The starting design was a nanobody modelled against a DUF2116 family Zn-ribbon domain-containing protein from Sphingobacterium. All structures and effects on binding described here were computed, not measured.

Target: MKIAERVCIECNSTLKGRSDKRFCDDGCRNNYNNRLNSNQTSYVRTVNAVLRKNRKILMESLTEGHKVKVDKTILIEAGFQFDFFTHQYKTTAGKVYIFVYEYGYLPLKDDQFLLVKKFE

Starting nanobody: QVQLVESGGALVQPGGSLRLSCAASGFISWSPGDRWYRQAPGKEREWVAGMELDGDTISYEDSVKGRFTISRDDARNTVYLQMNSLKPEDTAVYYCNVEYFGNYWGQGTQVTVSS

Folding the sequences together gives this model.
């Protein structure tokens, strides 16, 4: 007769009670789920947080307008991370606008950026 | 959907002036590039003037430099081509081209320069 030792997935303590029980208590279940979610999504959450911050920086720099020129230092001092964006738009003239969702920028001469908002 | 309507084309005598307008419908608040082209009968469409947003770079085809001026009124979503000192060789259908995540064209407006 095979005797299967049932153990808690989180703490490895022997389980008592129902045959479908997977955790010894709610604490172990919550710890397991929290650690699983953290391990599986941590990098995605980090990148998403950077993208959201970048988007907010561009949005606030635009004020009420649909376009504005700003010094690069405005973005740097706000903590903008230039490696993180969602897509690019290459114009017919070969200019490359870089977008973080609906907000974008184009590098200009003299360390300035043209910020824009795409409307749907 | 972006829609463009050109207007201002007319019959004018040599040496005259015209102002072409290209009104964009809807939501365009900026354009990376605004351009005018023209097509004379039996010829290919040719670029005439262009305006890039990034530094207000403005350029013209050599035969129109000093006579034509491209401009934009952002509040009206309208691109203009001021044409002065018109010559018979300027006779053509003039098309505006507006870039906004794609290229949009109007149906054209006829300019005829003749006595």
């Amino acid at each position: 007769m095979k005797i299967a030792e049932r153990v808690c997935i989180e703490c490895n303590s022997t389980l008592k009670g129902r045959s479908d029980k997977r955790f010894c208590d709610d604490g172990c279940r919550n710890n397991y789920n929290n650690r699983l979610n953290s391990n599986q999504t941590s990098y995605v959450r980090t990148v998403n947080a950077v993208l959201r911050k970048n988007r907010k920086i561009l949005m606030e720099s635009l004020t009420e307008g649909h376009k504005v020129k700003v010094d690069k230092t405005i973005l740097i001092e706000a903590g903008f991370q230039f490696d993180f964006f969602t897509h690019q738009y290459k114009t017919t003239a070969g200019k490359v606008y870089i977008f973080v969702y609906e907000y974008g920028y184009l590098p200009l001469k003299d360390d300035q950026f043209l910020l824009v908002k795409k409307f749907e | 959907q972006v829609q463009l309507v050109e207007s201002g084309g007319a019959l004018v005598q040599p040496g005259g002036s015209l102002r072409l307008s290209c009104a964009a419908s809807g939501f365009i608040s900026w354009s990376p590039g605004d351009r005018w082209y023209r097509q004379a009968p039996g010829k290919e469409r040719e670029w005439v003037a262009g305006m890039e947003l990034d530094g207000d770079t403005i350029s013209y085809e050599d035969s129109v430099k000093g006579r034509f001026t491209i401009s934009r009124d952002d509040a009206r979503n309208t691109v203009y081509l001021q044409m002065n000192s018109l010559k018979p060789e300027d006779t053509a259908v003039y098309y505006c081209n507006v870039e906004y995540f794609g290229n949009y064209w109007g149906q054209g407006t006829q300019v005829t320069v003749s006595s």

Residues are numbered sequentially along each chain. The nanobody sat on the target's strands and adjoining loops. In CDR1, Phe27 and Ser29 met target Phe119, while Trp30 and Pro32 lay against target Tyr97. In CDR2, Leu53 touched target Lys67 and Leu114, and Asp54 formed a salt bridge with target Lys95. CDR3 reached target Tyr89, Thr92 and Lys118.

## Candidate 1

Phe101Asp was predicted to weaken binding. The CDR3 phenyl ring had rested against target Tyr89, Phe99 and Lys118, and the mutant could not be placed reliably. A small, charged side chain probably suited this aromatic patch poorly.

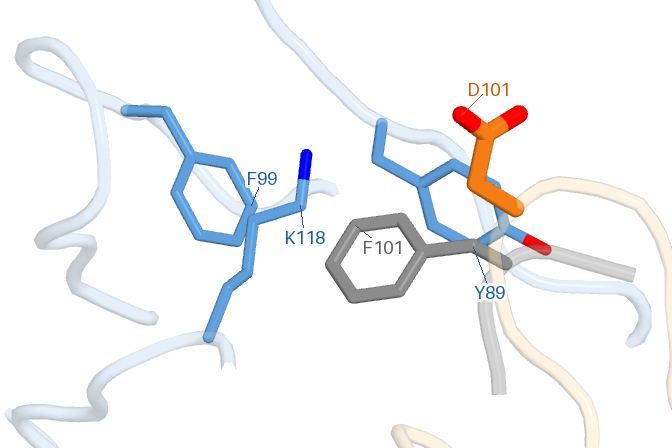
Phe101Asp beside target Tyr89, Phe99 and Lys118, with the old side chain gray, the new one orange and target residues blue. In every panel, a dashed line is a polar contact in that particular model; the description keeps to bonds found in a majority of the models.

## Candidate 2

Trp30Phe with Gly102Arg scored far below the starting design. Trp30 had covered target Tyr97, Phe99 and Val116 and hydrogen-bonded to the Lys117 backbone, a bond phenylalanine's ring cannot donate. Gly102 had only grazed target Tyr89. No dependable pose emerged, and either mutation could have been responsible.

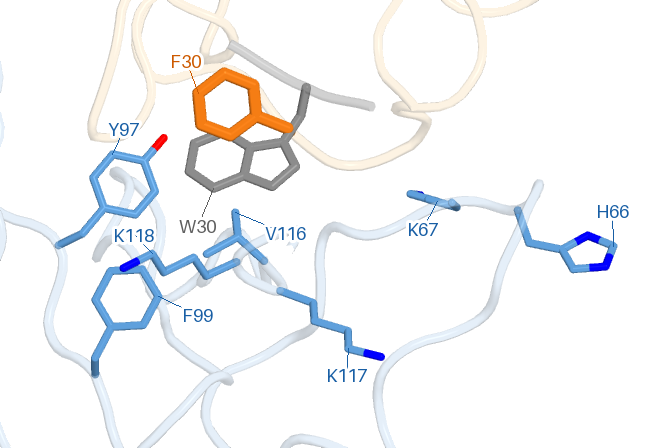
Trp30Phe near target Tyr97, Phe99, Val116 and Lys117.

## Candidate 3

Together, Phe27Asn and Tyr100Leu were predicted to impair binding severely. Both original residues had engaged target Phe119, Phe27 by packing and Tyr100 by a hydrogen bond to its backbone. Losing both may explain why the binder's position became uncertain.

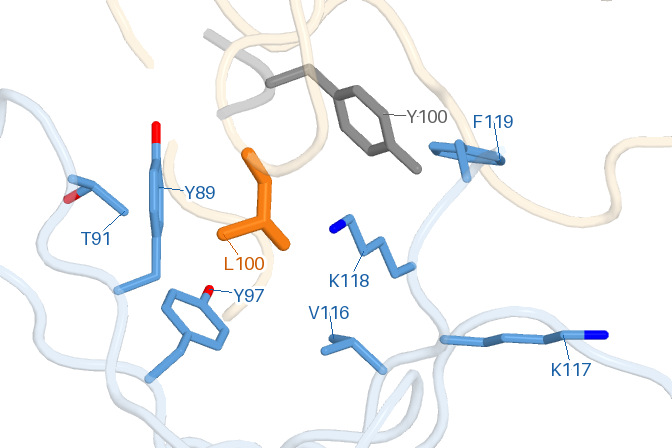
Tyr100Leu near target Lys118 and Phe119.

## Candidate 4

Trp30Ile plus Leu53Val was predicted to bind much more weakly, with no trustworthy pose. Both side chains shrank, plausibly leaving gaps over target Val116 and Leu114, respectively.

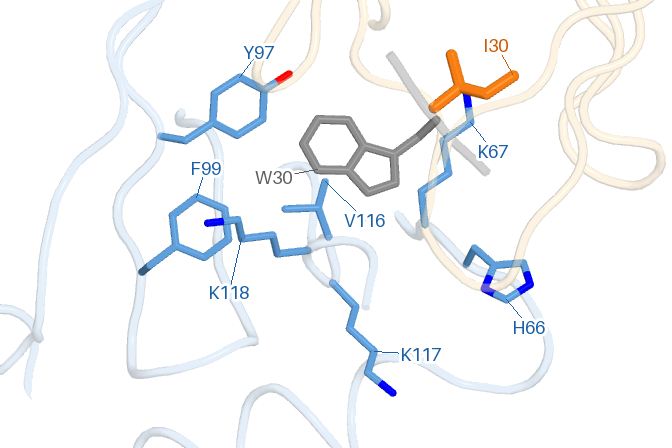
Trp30Ile near target Tyr97, Phe99, Val116 and Lys117.

## Candidate 5

Ser29Pro with Asn103Leu scored above the starting design. Pro29 still lay against target His66 and Phe119, although serine's hydrogen bond to His66 was gone. Leu103 only brushed target Thr92, to which asparagine had hydrogen-bonded. Proline may have stiffened CDR1, but the contacts did not explain the gain or single out either mutation. Both were carried forward as the working design.

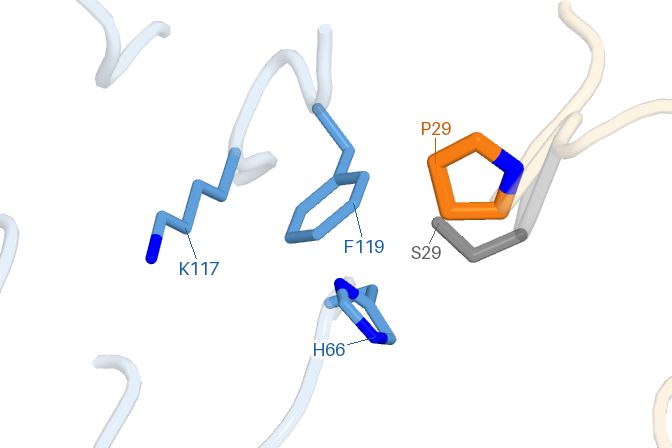
Ser29Pro beside target His66 and Phe119.

## Candidate 6

Trp30Tyr and Phe101Tyr were predicted to impair binding greatly. The original rings had both touched target Phe99, and the mutant had no reliable pose. Keeping both positions aromatic was apparently not enough.

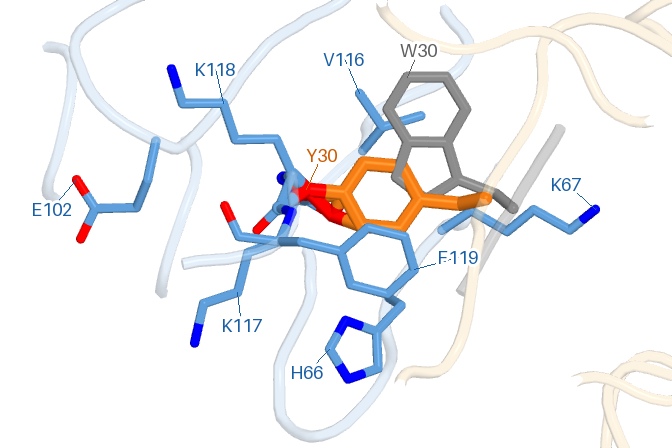
Trp30Tyr near target His66, Val116 and Lys117.

## Candidate 7

Asp54Ile with Phe101Tyr scored below the working design. Ile54 gave up the salt bridge to target Lys95 and lay against Lys67, Lys69 and Leu114. Tyr101 kept target Tyr89 and Lys118 but lost Phe99, while binder Glu99 lost its hydrogen bond to Tyr89. Any of these losses could have contributed.

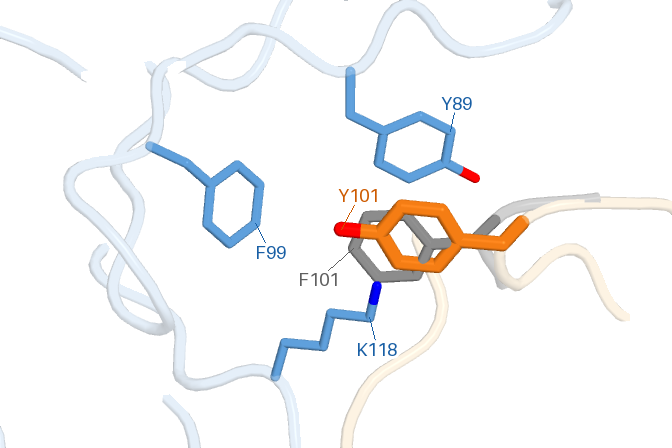
Phe101Tyr beside target Tyr89, Phe99 and Lys118.

## Candidate 8

Combining Asp54Ile with Tyr100Ile was predicted to weaken binding sharply. Ile54 nestled among target Leu106, Leu108 and Leu114, while Ile100 touched target Phe119 without bonding to its backbone. Trp30 also lost its hydrogen bond to target Lys117, gaining one to His66. The new hydrophobic contacts seemingly could not replace the salt bridge and original hydrogen bonds.

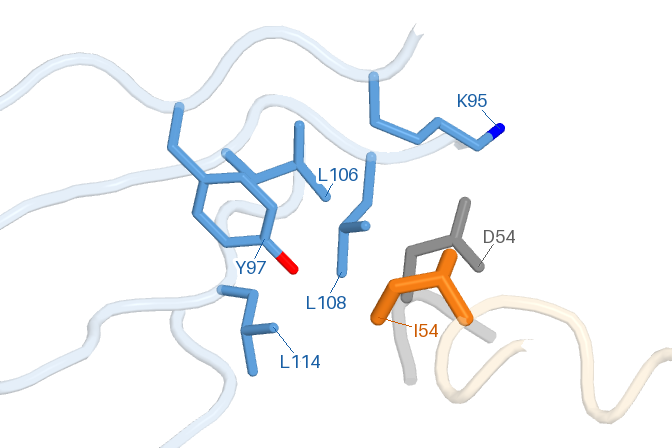
Asp54Ile near target Lys95, Leu106, Leu108 and Leu114.

## Candidate 9

Phe101Arg scored far below the working design and could not be placed with confidence. Arginine would bring positive charge near target Lys118. Since aspartate had also fared poorly, the patch probably favored a nonpolar ring over either charge.

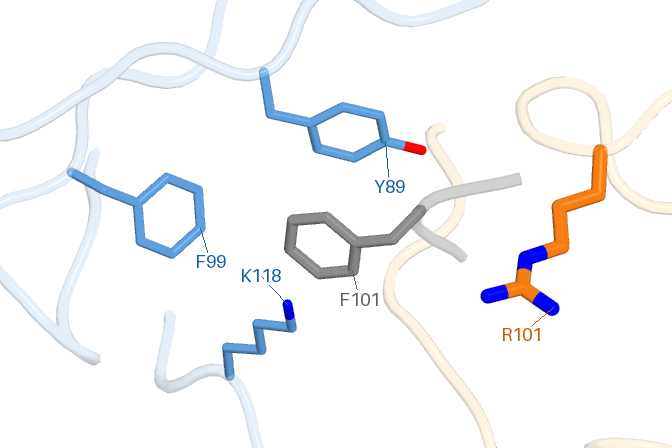
Phe101Arg laid onto the earlier design's pose, beside target Tyr89, Phe99 and Lys118.

## Candidate 10

Leu53Ser left predicted binding about the same. Leucine's packing against target Lys67 and Leu114 gave way to side-chain and backbone hydrogen bonds with Lys67, which may have compensated. The working design kept leucine.

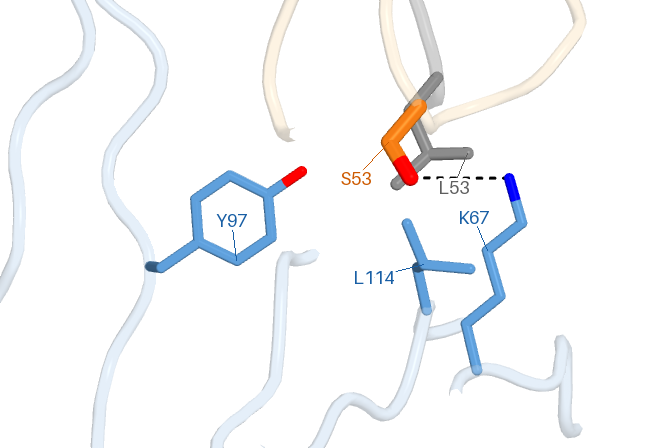
Leu53Ser beside target Lys67 and Leu114.

## Candidate 11

Pro32Thr plus Tyr100Gln was predicted to bind more weakly. Thr32 retained proline's partners, target Tyr89, Thr91 and Tyr97. Gln100 lost the hydrogen bond to target Phe119, and binder Phe27 also left that residue. A looser hold there was a possible cause, though neither mutation was tested alone.

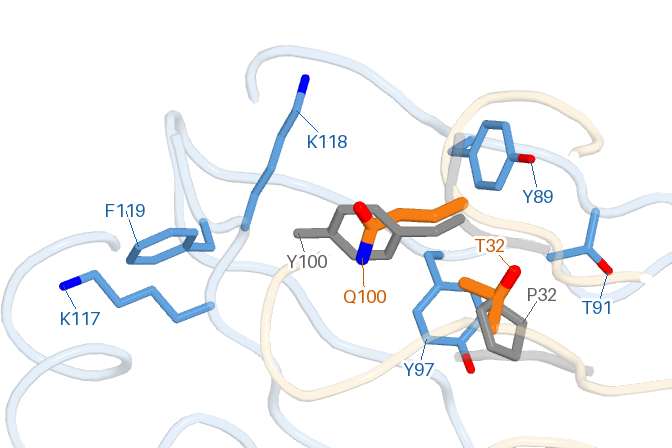
Pro32Thr and Tyr100Gln near target Tyr89, Thr91, Tyr97 and Phe119.

## Candidate 12

Asp54Trp with Glu99Thr scored far below the working design, yielding no credible pose. The pair removed two carboxylates, one paired with target Lys95 and the other hydrogen-bonded to target Tyr89 and Thr92. Tryptophan cannot form a salt bridge, and threonine was probably too short to replace glutamate.

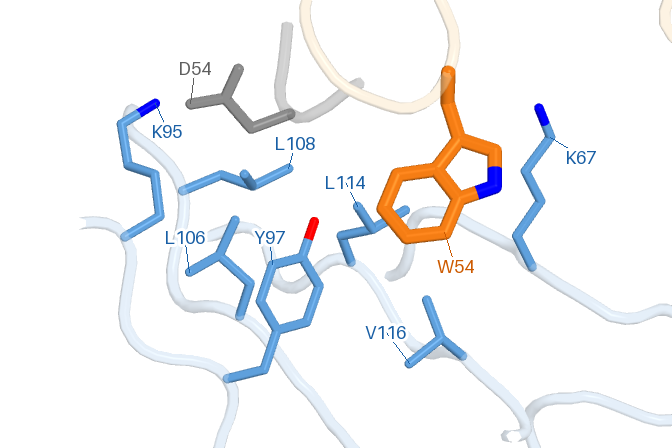
Asp54Trp laid onto the earlier design's pose, near target Lys95, Leu106 and Leu114.

## Candidate 13

Pro32Phe was predicted to bind more tightly. Phenylalanine met the same target residues as proline, Tyr89, Thr91 and Tyr97, but its broad ring probably covered them better. Binder Trp30 meanwhile traded packing on target Tyr97 and Phe99 for His66, Lys117 and Phe119. Phe32 joined the working design.

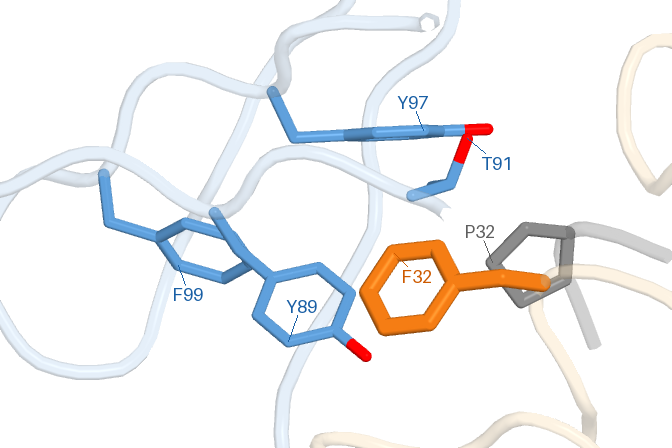
Pro32Phe beside target Tyr89, Thr91 and Tyr97.

## Candidate 14

Leu53Gly scored about level with the working design and was not kept. Glycine lost leucine's packing but made a backbone hydrogen bond to target Lys67, and binder Asp56 gained a salt bridge with target Lys69. As with serine, polar contacts seemed to make up the difference.

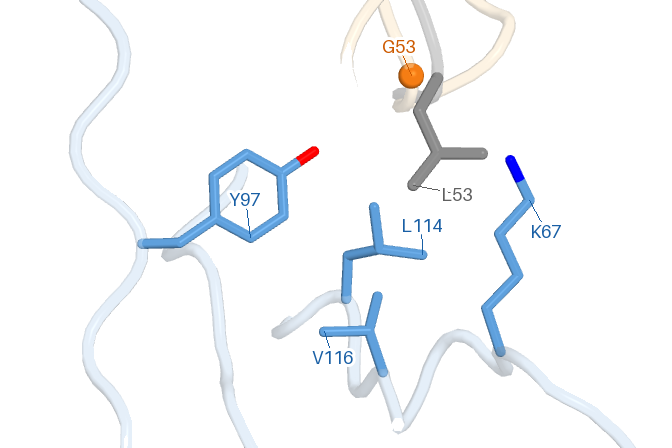
Leu53Gly beside target Lys67 and Leu114.

## Candidate 15

Trp30Ile and Arg35Asp were predicted to impair binding. Ile30 kept target His66 and Val116 but lost Phe119 and Lys117, including the hydrogen bond. Arg35 had only skimmed target Thr92 and Ala93, and aspartate made no lasting contact. A new salt bridge from binder Glu52 to target Lys95 apparently did not offset these losses.

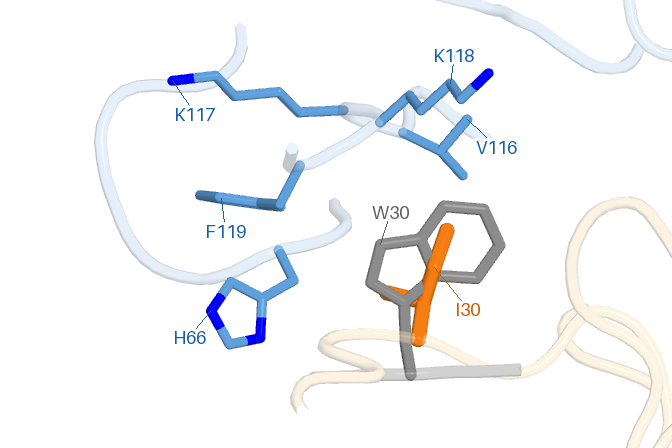
Trp30Ile near target His66, Val116, Lys117 and Phe119.

## Candidate 16

On its own, Trp30Thr scored below the working design. Threonine scarcely reached target His66 and Lys67, whereas tryptophan had spanned His66, Val116, Lys117 and Phe119. This suggested that the indole's breadth, its hydrogen bond to Lys117, or both mattered.

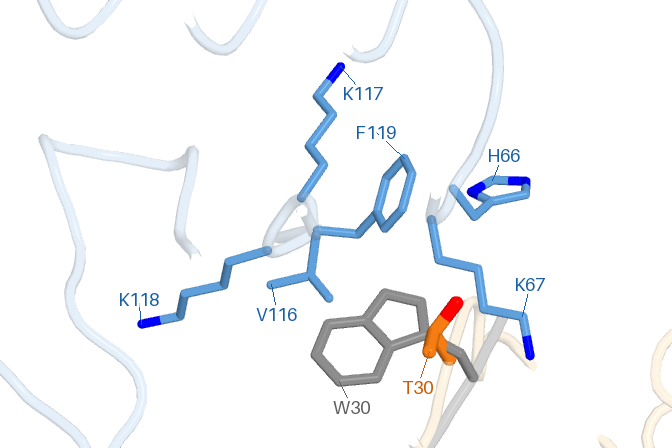
Trp30Thr near target His66, Lys67, Val116 and Lys117.

## Candidate 17

Pro29Gly with Gly102Arg made little difference to predicted binding, and neither was kept. Backbone hydrogen bonds to target His66 and Tyr89 disappeared, leaving glancing contacts with target Phe119 and Tyr89. The contacts did not explain this tolerance, but it made Trp30Phe the likelier cause of candidate 2's decline.

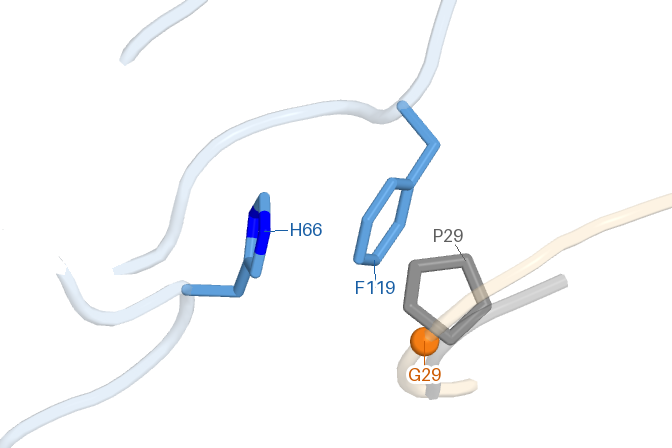
Pro29Gly beside target His66 and Phe119.

## Candidate 18

Glu99Met was predicted to bind far more weakly, and its pose was uncertain. Glutamate had hydrogen-bonded to target Tyr89 and to both the side chain and backbone of Thr92. Methionine has similar reach, so the missing carboxylate was the likely cause.

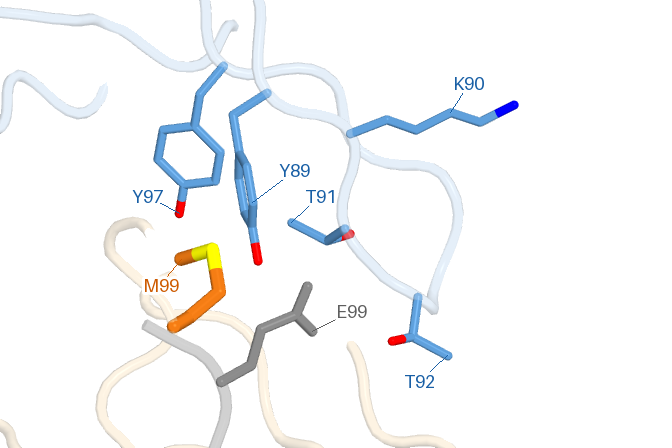
Glu99Met beside target Tyr89, Thr91 and Thr92.

## Candidate 19

Phe32Leu with Glu99Lys scored far below the working design, without a dependable pose. Leucine removed the ring lying against target Tyr89 and Tyr97, and lysine put a hydrogen-bond donor where glutamate had been an acceptor. Their separate effects were unresolved.

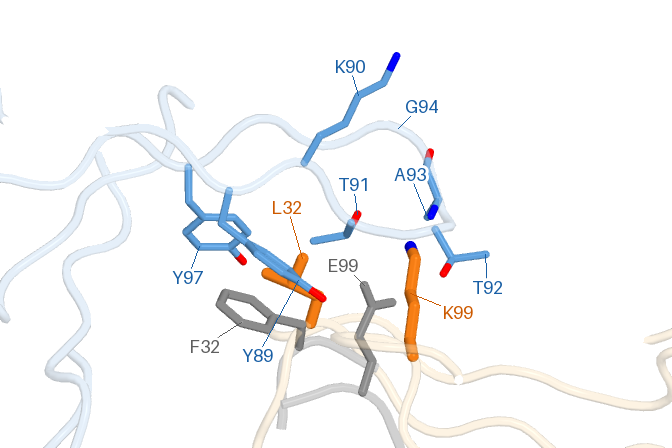
Glu99Lys and Phe32Leu laid onto the earlier design's pose, near target Tyr89, Thr91, Thr92 and Tyr97.

## The resulting design

Candidate 13 was the best overall, carrying Ser29Pro, Pro32Phe and Asn103Leu. It scored far above the starting design, and its interface was modelled with confidence.

Final nanobody: QVQLVESGGALVQPGGSLRLSCAASGFIPWSFGDRWYRQAPGKEREWVAGMELDGDTISYEDSVKGRFTISRDDARNTVYLQMNSLKPEDTAVYYCNVEYFGLYWGQGTQVTVSS

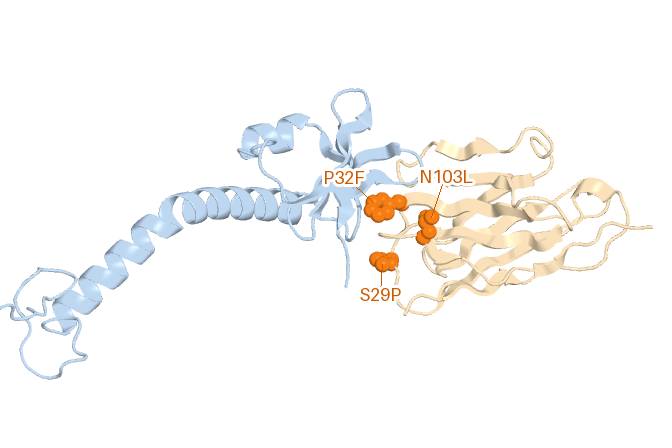
The final complex, with the target pale blue, the binder pale orange and side chains that differ from the start as orange spheres.

## What this target wants

The predictions favored phenylalanine at binder positions 32 and 101, flanking target Tyr89, and tryptophan at 30, spanning target His66 to Phe119 and bonding to the Lys117 backbone. They also favored glutamate at 99, accepting hydrogen bonds from target Tyr89 and Thr92.

Keeping binder Asp54 against target Lys95, and Phe27 and Tyr100 against target Phe119, also appeared favorable, though these were only changed in pairs. Binder position 53 tolerated small residues, and 29 and 102 tolerated a joint change. The predictions argued against shrinking Trp30, placing a charge at 101, or removing the carboxylate at 99.